A methionine on a helix of Ferrous iron transport protein A sits at the heart of this binding site, between charged helical side chains and a strand whose backbone is open to hydrogen bonding. The binder is a nanobody. All structures here are computer models, and the effects on binding are predicted from them, not measured.

Target sequence: MKNLREAKIGETVTVVKLRGEGAVKRRIMDMGLTKGATVYIRKVAPLGDPIEVTVRGYELSLRKADAELIDVE

Starting nanobody: EVQLVESGGGLVQPGGSLRLSCAASGGGSPIKTMGWFRQAPGKEREFVAAIGWSSGGTAYADSVKGRFTISADNSKNTAYLQMNSLKPEDTAVYYCAKIRLLFEYDWGQGTLVTVSS

Predicted complex (target, then binder):
């Protein structure tokens, strides 16, 4: 199972599972990163952190630690 | 540093409507994504809605879907939150936010919304 941090620029992935608990997981879900959502990798900073994605048509940037909580296929 | 000024809060009866505005000025970097959050007394600040500044794509918390609409007017550097079918549980201070990262935000001062009969 790969996570969102492992996706490459230009790749579109689908959210399979959210790791984490409580408020972190709720915020990830609220902002559209829910099971079945498609996520497009727009930019990756030179050191791989942060990454910028498109989800639900809007741009959202994530630290690698948060992206690692999001399993994708 | 961006300055965000919310307006439009007030007292409204259940079932009523309010429109919040958030005017953005200053700041060193362009706005990519704006959002609304709210905080009821004794509660944690919670996500309400987000909008992509250029794209117009939106996300909403489940508790407000179908009742609230976020929008933006890029020419005025302003985001809006149209709140319909208001309930007492919507009572909170509403904060505008420039969303830099999933957990990193620049906040406005807040505007109080009270829903009570």
């Amino acid at each position: 199972m790969k996570n969102l941090r492992e996706a490459k620029i230009g790749e579109t992935v689908t959210v399979v599972k959210l790791r984490g608990e409580g408020a972190v997981k709720r915020r990830i879900m609220d902002m559209g990163l829910t099971k079945g959502a498609t996520v497009y990798i727009r930019k990756v900073a030179p050191l791989g952190d942060p990454i910028e994605v498109t989800v639900r048509g809007y741009e959202l940037s994530l630290r690698k630690a948060d992206a690692e909580l999001i399993d994708v296929e | 540093e961006v300055q965000l000024v919310e307006s439009g809060g007030g007292l409204v009866q259940p079932g009523g409507s309010l429109r919040l505005s958030c005017a953005a000025s200053g700041g060193g970097s362009p706005i990519k994504t704006m959002g609304w959050f709210r905080q009821a007394p004794g509660k944690e600040r919670e996500f309400v809605a987000a909008i992509g500044w250029s794209s117009g794509g939106t996300a909403y918390a489940d508790s407000v879907k179908g009742r609230f609409t976020i929008s933006a007017d890029n020419s005025k550097n302003t985001a809006y939150l149209q709140m319909n079918s208001l309930k007492p549980e919507d009572t909170a201070v509403y904060y505008c936010a420039k969303i830099r990262l999933l957990f990193e935000y620049d906040w406005g001062q807040g505007t109080l919304v009270t829903v009570s009969s």

That methionine is the target's Met31, covered at the start by the binder's Phe47, Ile99 and Leu102. The binder's CDR3 loop spans the helix and the strand around target Ser61, while CDR1 and CDR2 meet target Gly57, Tyr58 and Glu59. Each mutant is compared with its parent, the best design so far.

What happens when CDR2 takes Gly57Ala and Thr58Ile together?

Result: The mutant is predicted to bind far more weakly and is dropped. Both original residues only graze the target near Arg56 and Tyr58. The mutant has no reliable modelled pose, so contacts cannot explain the loss or assign it to either replacement.

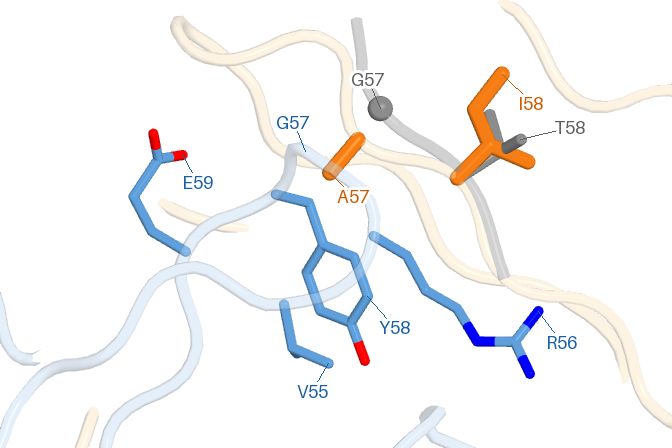
Gly57Ala and Thr58Ile laid onto the parent's pose, with old side chains gray, new ones orange and target residues Val55 to Glu59 blue. The close-ups each come from a single predicted structure, whose polar contacts are dashed; some don't hold up in repeat predictions, and the text doesn't count them.

How does CDR3 respond to Arg100Pro with Glu104Asp?

Result: Predicted binding is greatly reduced, and the parent stays. In the parent, Arg100 brushes target Ser61 and Glu104 forms a salt bridge with target Arg63. Proline restricts the backbone and aspartate shortens the acid's reach, but the mutant cannot be placed with confidence, leaving the cause open.

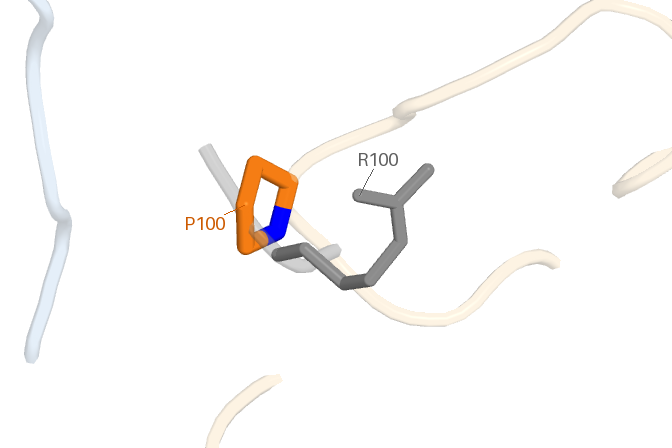
Arg100Pro laid onto the parent's pose, with no target residue near enough to draw.

What does Thr58Ala do in CDR2?

Result: The predicted effect is positive, and Ala58 is carried forward. Like threonine, alanine makes only glancing contact with target Arg56 and Tyr58, but the binder's Ala50 now packs against that tyrosine. The smaller side chain may let its neighbours settle, since its own contacts do not explain the gain.

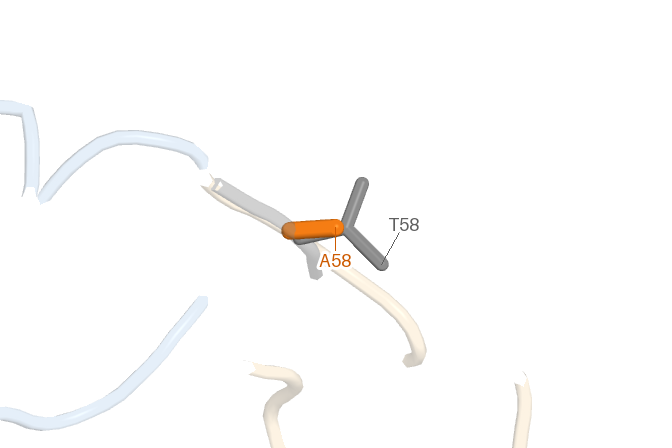
Thr58Ala, with no target residue near enough to draw.

What follows from Leu102Tyr in CDR3?

Result: Predicted binding falls sharply, so leucine stays. Leu102 nestles against target Met31, Leu62 and Asp66, and its backbone hydrogen-bonds to that of target Ser61. No dependable pose emerges with tyrosine, whose long, rigid side chain plausibly does not fit between helix and strand.

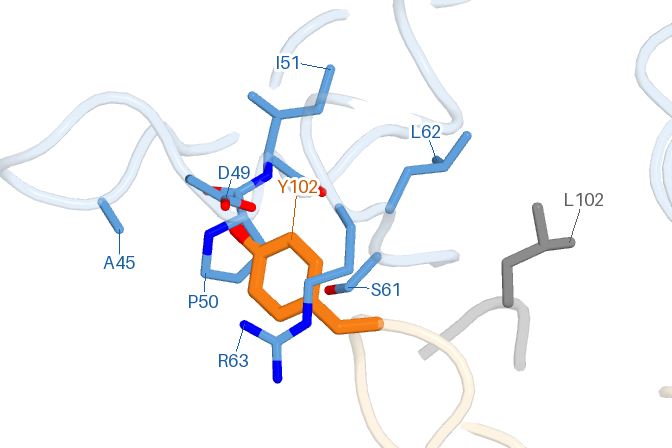
Leu102Tyr laid onto the parent's pose, with target residues including Pro50, Ser61, Leu62 and Arg63.

How does Tyr105Gln, near the end of CDR3, compare?

Result: This mutant is predicted to bind more weakly and is set aside. Tyrosine hydrogen-bonds to target Arg27, which glutamine hardly reaches. The binder's Leu102 gains a backbone hydrogen bond to that arginine but loses its packing on target Leu62. A flat ring may suit the space beside the arginine better than a flexible amide.

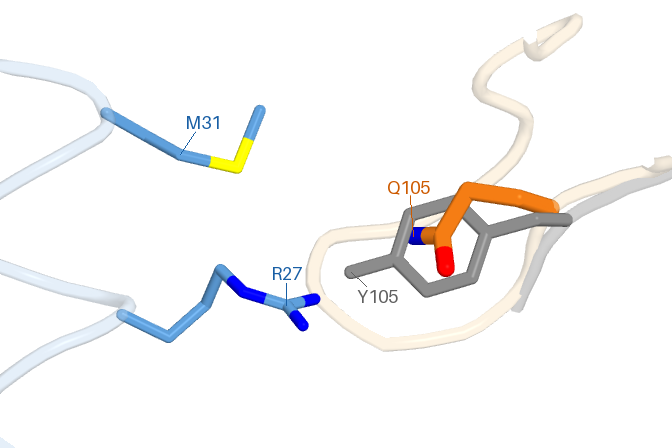
Tyr105Gln beside target Arg27 and Met31.

What if CDR3 carries both Leu101Phe and Glu104Asp?

Result: The predicted effect is strongly negative, and neither is kept. Leu101 lies against target Pro50, Ser61, Leu62 and Arg63, whereas phenylalanine misses Leu62. Asp104 gives up the salt bridge to target Arg63, although another appears between framework Glu44 and target Arg26. This pair alone cannot show which replacement costs more.

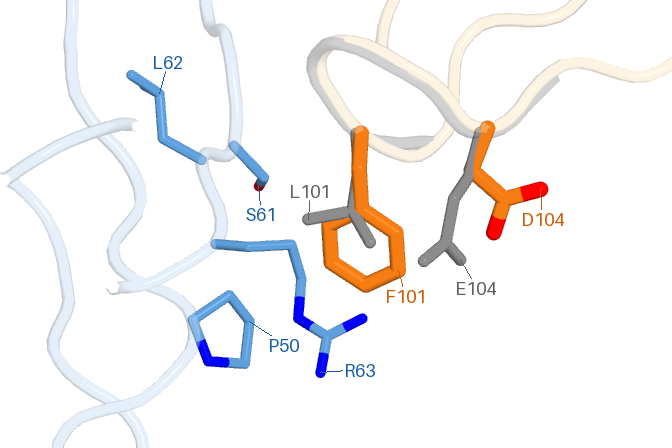
Leu101Phe and Glu104Asp with target Pro50, Ser61, Leu62 and Arg63.

What comes of pairing Ala50Phe in CDR2 with Phe103His in CDR3?

Result: Much weaker binding is predicted, so the parent stands. There, Ala50 touches target Tyr58, and Phe103 rests on target Val24, Arg27 and Asp66. Crowding at the first position or added polarity at the second could be responsible, but the mutant's pose is too uncertain to tell.

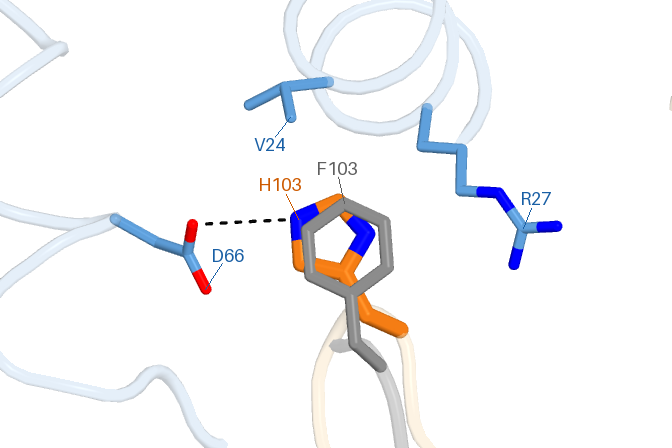
Phe103His with target Val24, Arg27 and Asp66.

How do Ser55Tyr in CDR2 and Tyr105Trp in CDR3 fare together?

Result: Predicted binding is greatly reduced, and both are discarded. Tyr55 trades serine's hydrogen bond to the backbone of target Gly57 for packing on target Arg42 and Glu59. Trp105 lies against target Arg27 and Met31. Other contacts form too, but the binder's Phe47 leaves target Asp30 and Met31, and its Leu101 leaves target Arg63. The added bulk may shift the nanobody off its established contacts.

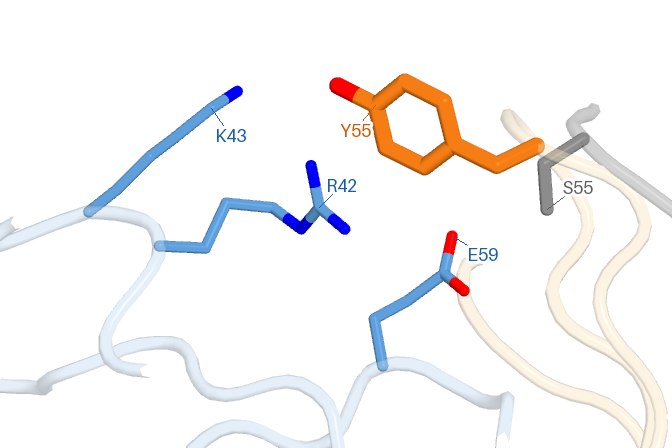
Ser55Tyr, with the parent laid onto the new pose, near target Arg42, Lys43 and Glu59.

What difference does Phe103Met make in CDR3?

Result: Predicted binding is essentially unchanged, and phenylalanine is retained. Methionine still covers target Val24 and Arg27, and touches target Ala23 in place of Asp66. This patch of helix seems to accept a sizeable nonpolar side chain with or without a ring.

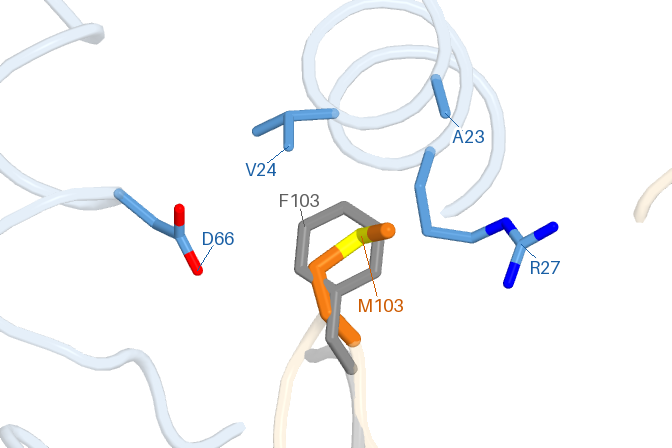
Phe103Met with target Ala23, Val24, Arg27 and Asp66.

What happens with Ser54Arg and Ala59Leu, both in CDR2?

Result: The mutant is predicted to bind more tightly and becomes the parent. Ser54 has no steady contact, whereas Arg54 makes a backbone hydrogen bond to target Glu59 and packs against target Arg42 despite their like charges. Leu59 keeps alanine's contact with target Tyr58 and extends to target Met31 and Arg56. The binder's Ser55 switches its hydrogen bonding from target Gly57 to Glu59, while its Ile99 leaves target Met31 and its Lys32 no longer sits close to the like charge of target Lys43. Fuller packing and new hydrogen bonds may both help, but neither replacement can be credited alone.

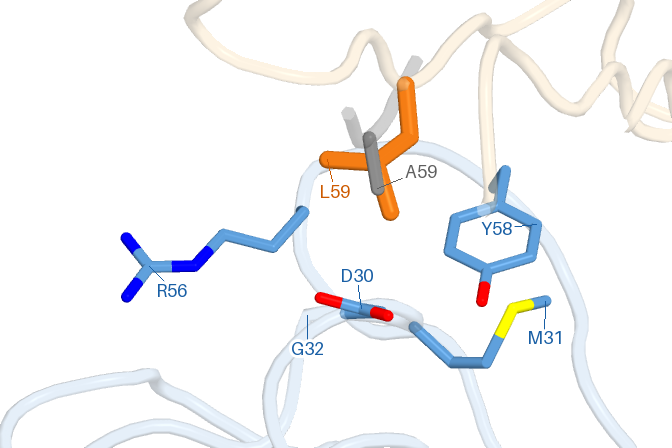
Ala59Leu with target Asp30, Met31, Gly32, Arg56 and Tyr58.

Where do Lys32Arg in CDR1 and Ser55Asn in CDR2 lead?

Result: The predicted effect is large and negative, so both are left behind. Lys32 only skims the target, while Arg32 forms a salt bridge with target Glu52 but approaches the positive charges of target Arg42 and Lys43. Asn55 loses serine's hydrogen bonds to target Glu59, and the binder's Arg54 loses its backbone bond there too. Repulsion and lost bonding probably outweigh the new salt bridge.

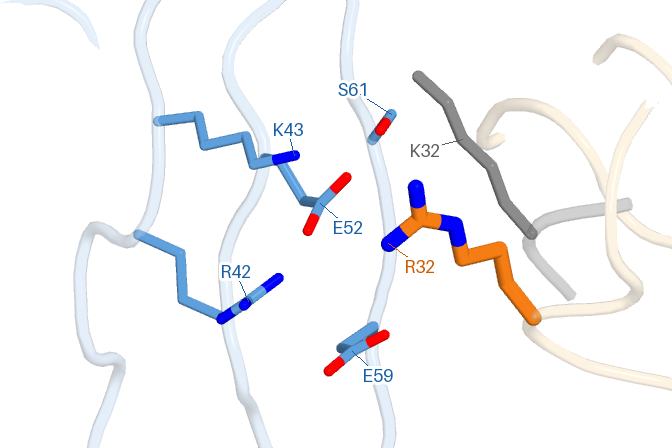
Lys32Arg with target Arg42, Lys43, Glu52, Glu59 and Ser61.

What does Arg100Pro do by itself in CDR3?

Result: Predicted binding is reduced, and arginine stays. Either residue makes only faint contact with target Ser61, but with proline the binder's Leu102 no longer packs against target Ile28. Proline may therefore act indirectly, by reshaping the loop.

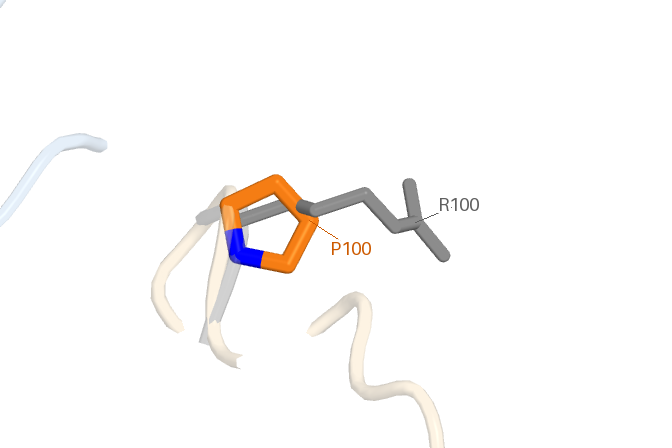
Arg100Pro, with no target residue close enough to show.

And Glu104Asp by itself, in the same loop?

Result: The predicted effect is about neutral, and the parent keeps glutamate. The shorter aspartate loses the salt bridge to target Arg63 and finds no other steady partner. That bridge thus appears to add little, which casts suspicion on Leu101Phe in the earlier pair, although the parent there is different.

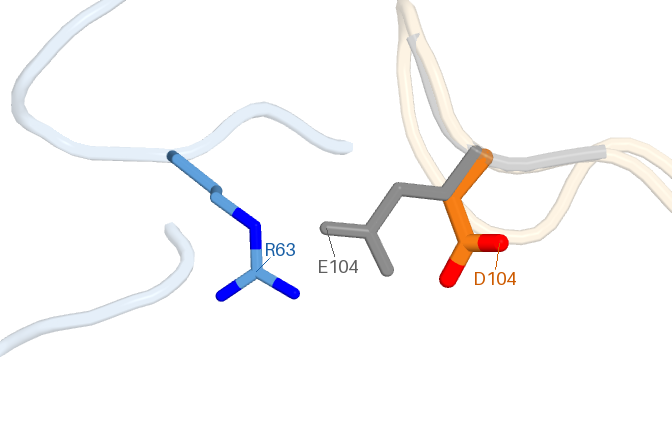
Glu104Asp beside target Arg63.

How does the design respond to Phe103Glu in CDR3?

Result: It is predicted to bind more weakly, and the replacement is dropped. Phenylalanine contacts target Val24, Arg27, Ile28 and Asp66. Glutamate keeps only the packing on Val24 and brings its negative charge near that of Asp66. Lost nonpolar cover and repulsion are both likely costs.

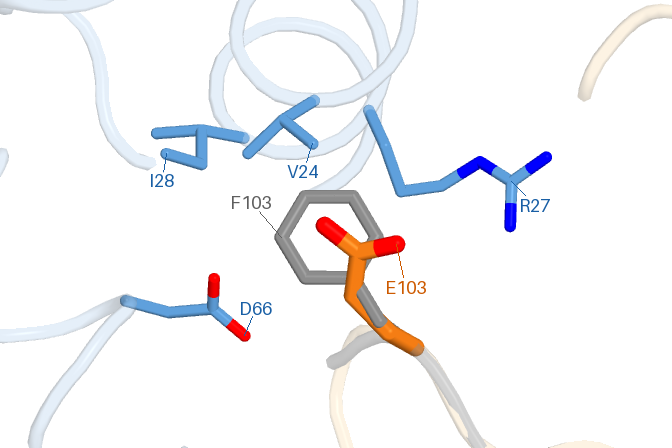
Phe103Glu with target Val24, Arg27, Ile28 and Asp66.

What is the effect of Tyr105Phe in CDR3?

Result: Predicted binding is improved, and Phe105 joins the parent. Removing the hydroxyl ends the hydrogen bond to target Arg27, but the ring still lies against that residue. The binder's Leu102 now packs on the arginine and makes a backbone hydrogen bond to it. The glutamine mutant gains that same bond yet fares worse, which suggests that the ring is the useful part of tyrosine here.

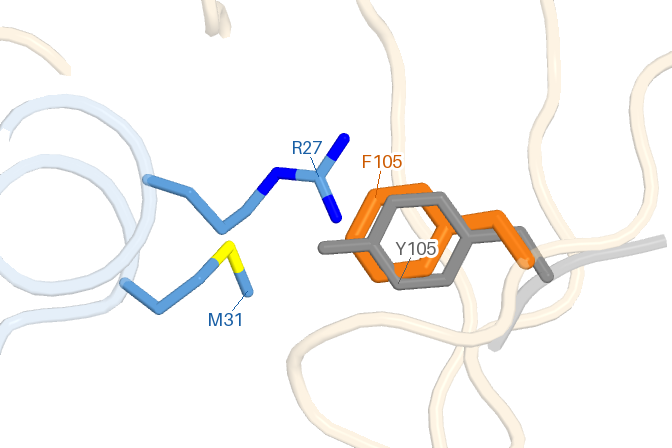
Tyr105Phe beside target Arg27 and Met31.

What if Phe103Ser and Glu104Pro enter CDR3 together?

Result: The mutant is predicted to bind far more weakly and goes no further. It yields no trustworthy pose. Serine is probably too small and polar to replace phenylalanine on the target helix, while proline removes the charge facing target Arg63 and may distort the loop. Their shares cannot be separated.

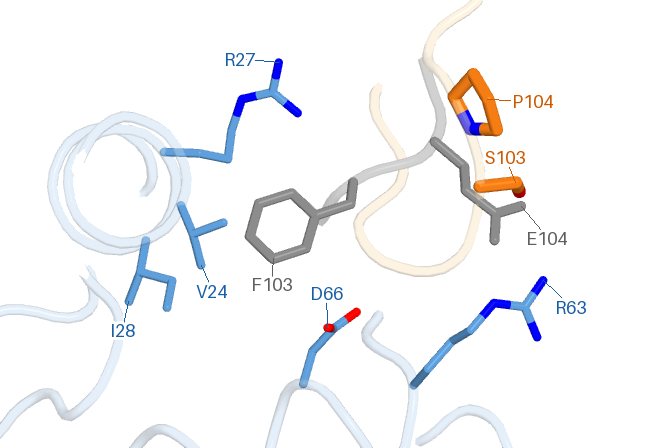
Phe103Ser and Glu104Pro laid onto the parent's pose, with target Val24, Arg27, Ile28, Arg63 and Asp66.

How do the CDR3 replacements Leu101Trp and Phe105Tyr combine?

Result: Predicted binding drops steeply, and the parent is retained. Trp101 keeps leucine's contacts with target Pro50, Ser61 and Arg63 but, like phenylalanine, misses Leu62. Tyr105 regains its hydrogen bond to target Arg27 as the binder's Leu102 loses its own, and the binder's Glu104 parts from target Arg63. Restoring tyrosine undoes an earlier gain, and the bulky tryptophan probably adds to the cost.

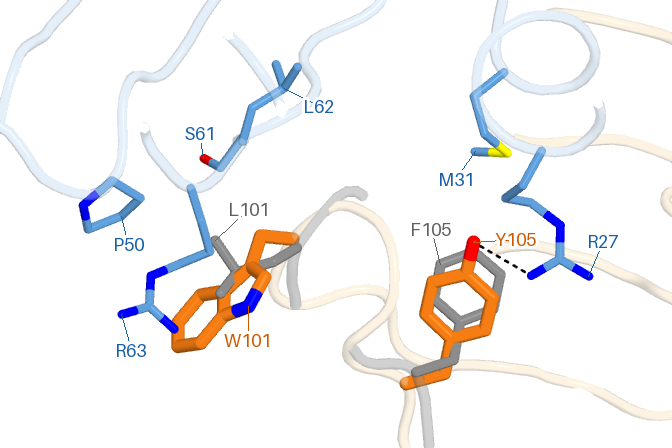
Leu101Trp and Phe105Tyr with target Arg27, Met31, Pro50, Ser61, Leu62 and Arg63.

What does Gly57Pro do in CDR2?

Result: The predicted effect is strongly negative, so glycine remains. Proline packs against the target's Gly57, which the binder's glycine only brushes. However, the binder's Ala50 and Arg54 lose their packing on target Tyr58 and Arg42 respectively, and its Trp53 loses a backbone hydrogen bond to target Glu59. The loop may need a backbone shape that glycine adopts easily.

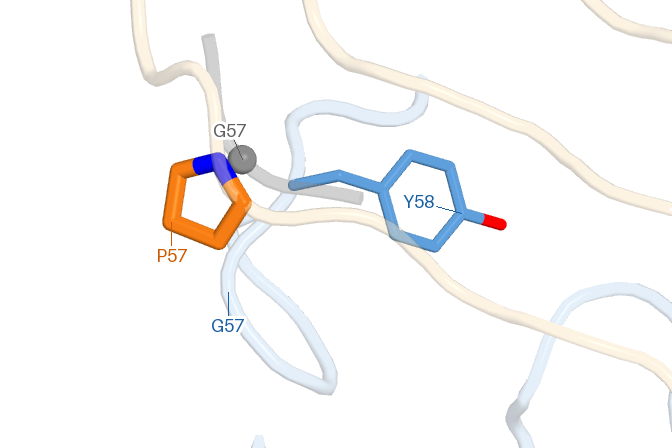
The binder's Gly57Pro beside target Gly57 and Tyr58.

The best design overall carries Ser54Arg, Thr58Ala, Ala59Leu and Tyr105Phe. It is predicted to bind far more tightly than the starting nanobody, and its interface is modelled with confidence.

Final nanobody: EVQLVESGGGLVQPGGSLRLSCAASGGGSPIKTMGWFRQAPGKEREFVAAIGWRSGGALYADSVKGRFTISADNSKNTAYLQMNSLKPEDTAVYYCAKIRLLFEFDWGQGTLVTVSS

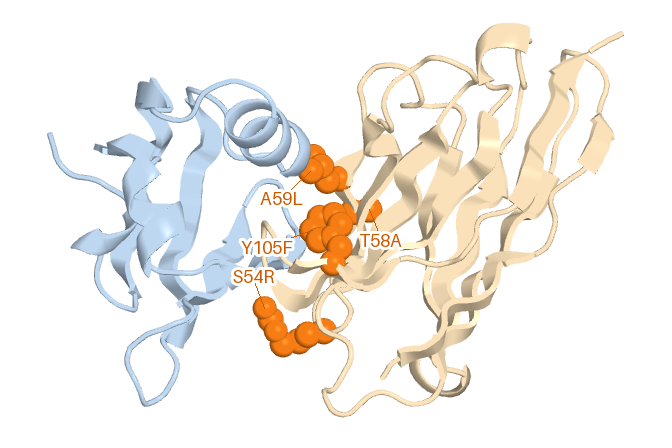
The whole final complex, with the target pale blue, the binder pale orange and side chains that differ from the start as orange spheres.

Against this target, the predictions favor a nonpolar CDR3 of well-matched size. Binder Leu101 covers target Pro50 and Leu62, and binder Leu102 fits beside target Met31 while pairing with the backbone of target Ser61. Binder position 103 suits phenylalanine or methionine against target Val24 and Arg27, and position 105 does best with a plain phenyl ring on that arginine. Framework Phe47 adds cover over target Met31, whereas the salt bridge from binder Glu104 appears dispensable.

In CDR2, the predictions favor Arg54 and Leu59 as a pair, Ser55 for hydrogen bonding to target Glu59, glycine at 57 and alanine at 58. They disfavor proline at binder positions 57 and 100, tyrosine at 102, glutamate at 103 and glutamine at 105. With less certainty, because the evidence comes from paired replacements, they also argue against large rings at binder positions 50, 55 and 101, and against arginine at 32, close to the target's Arg42 and Lys43.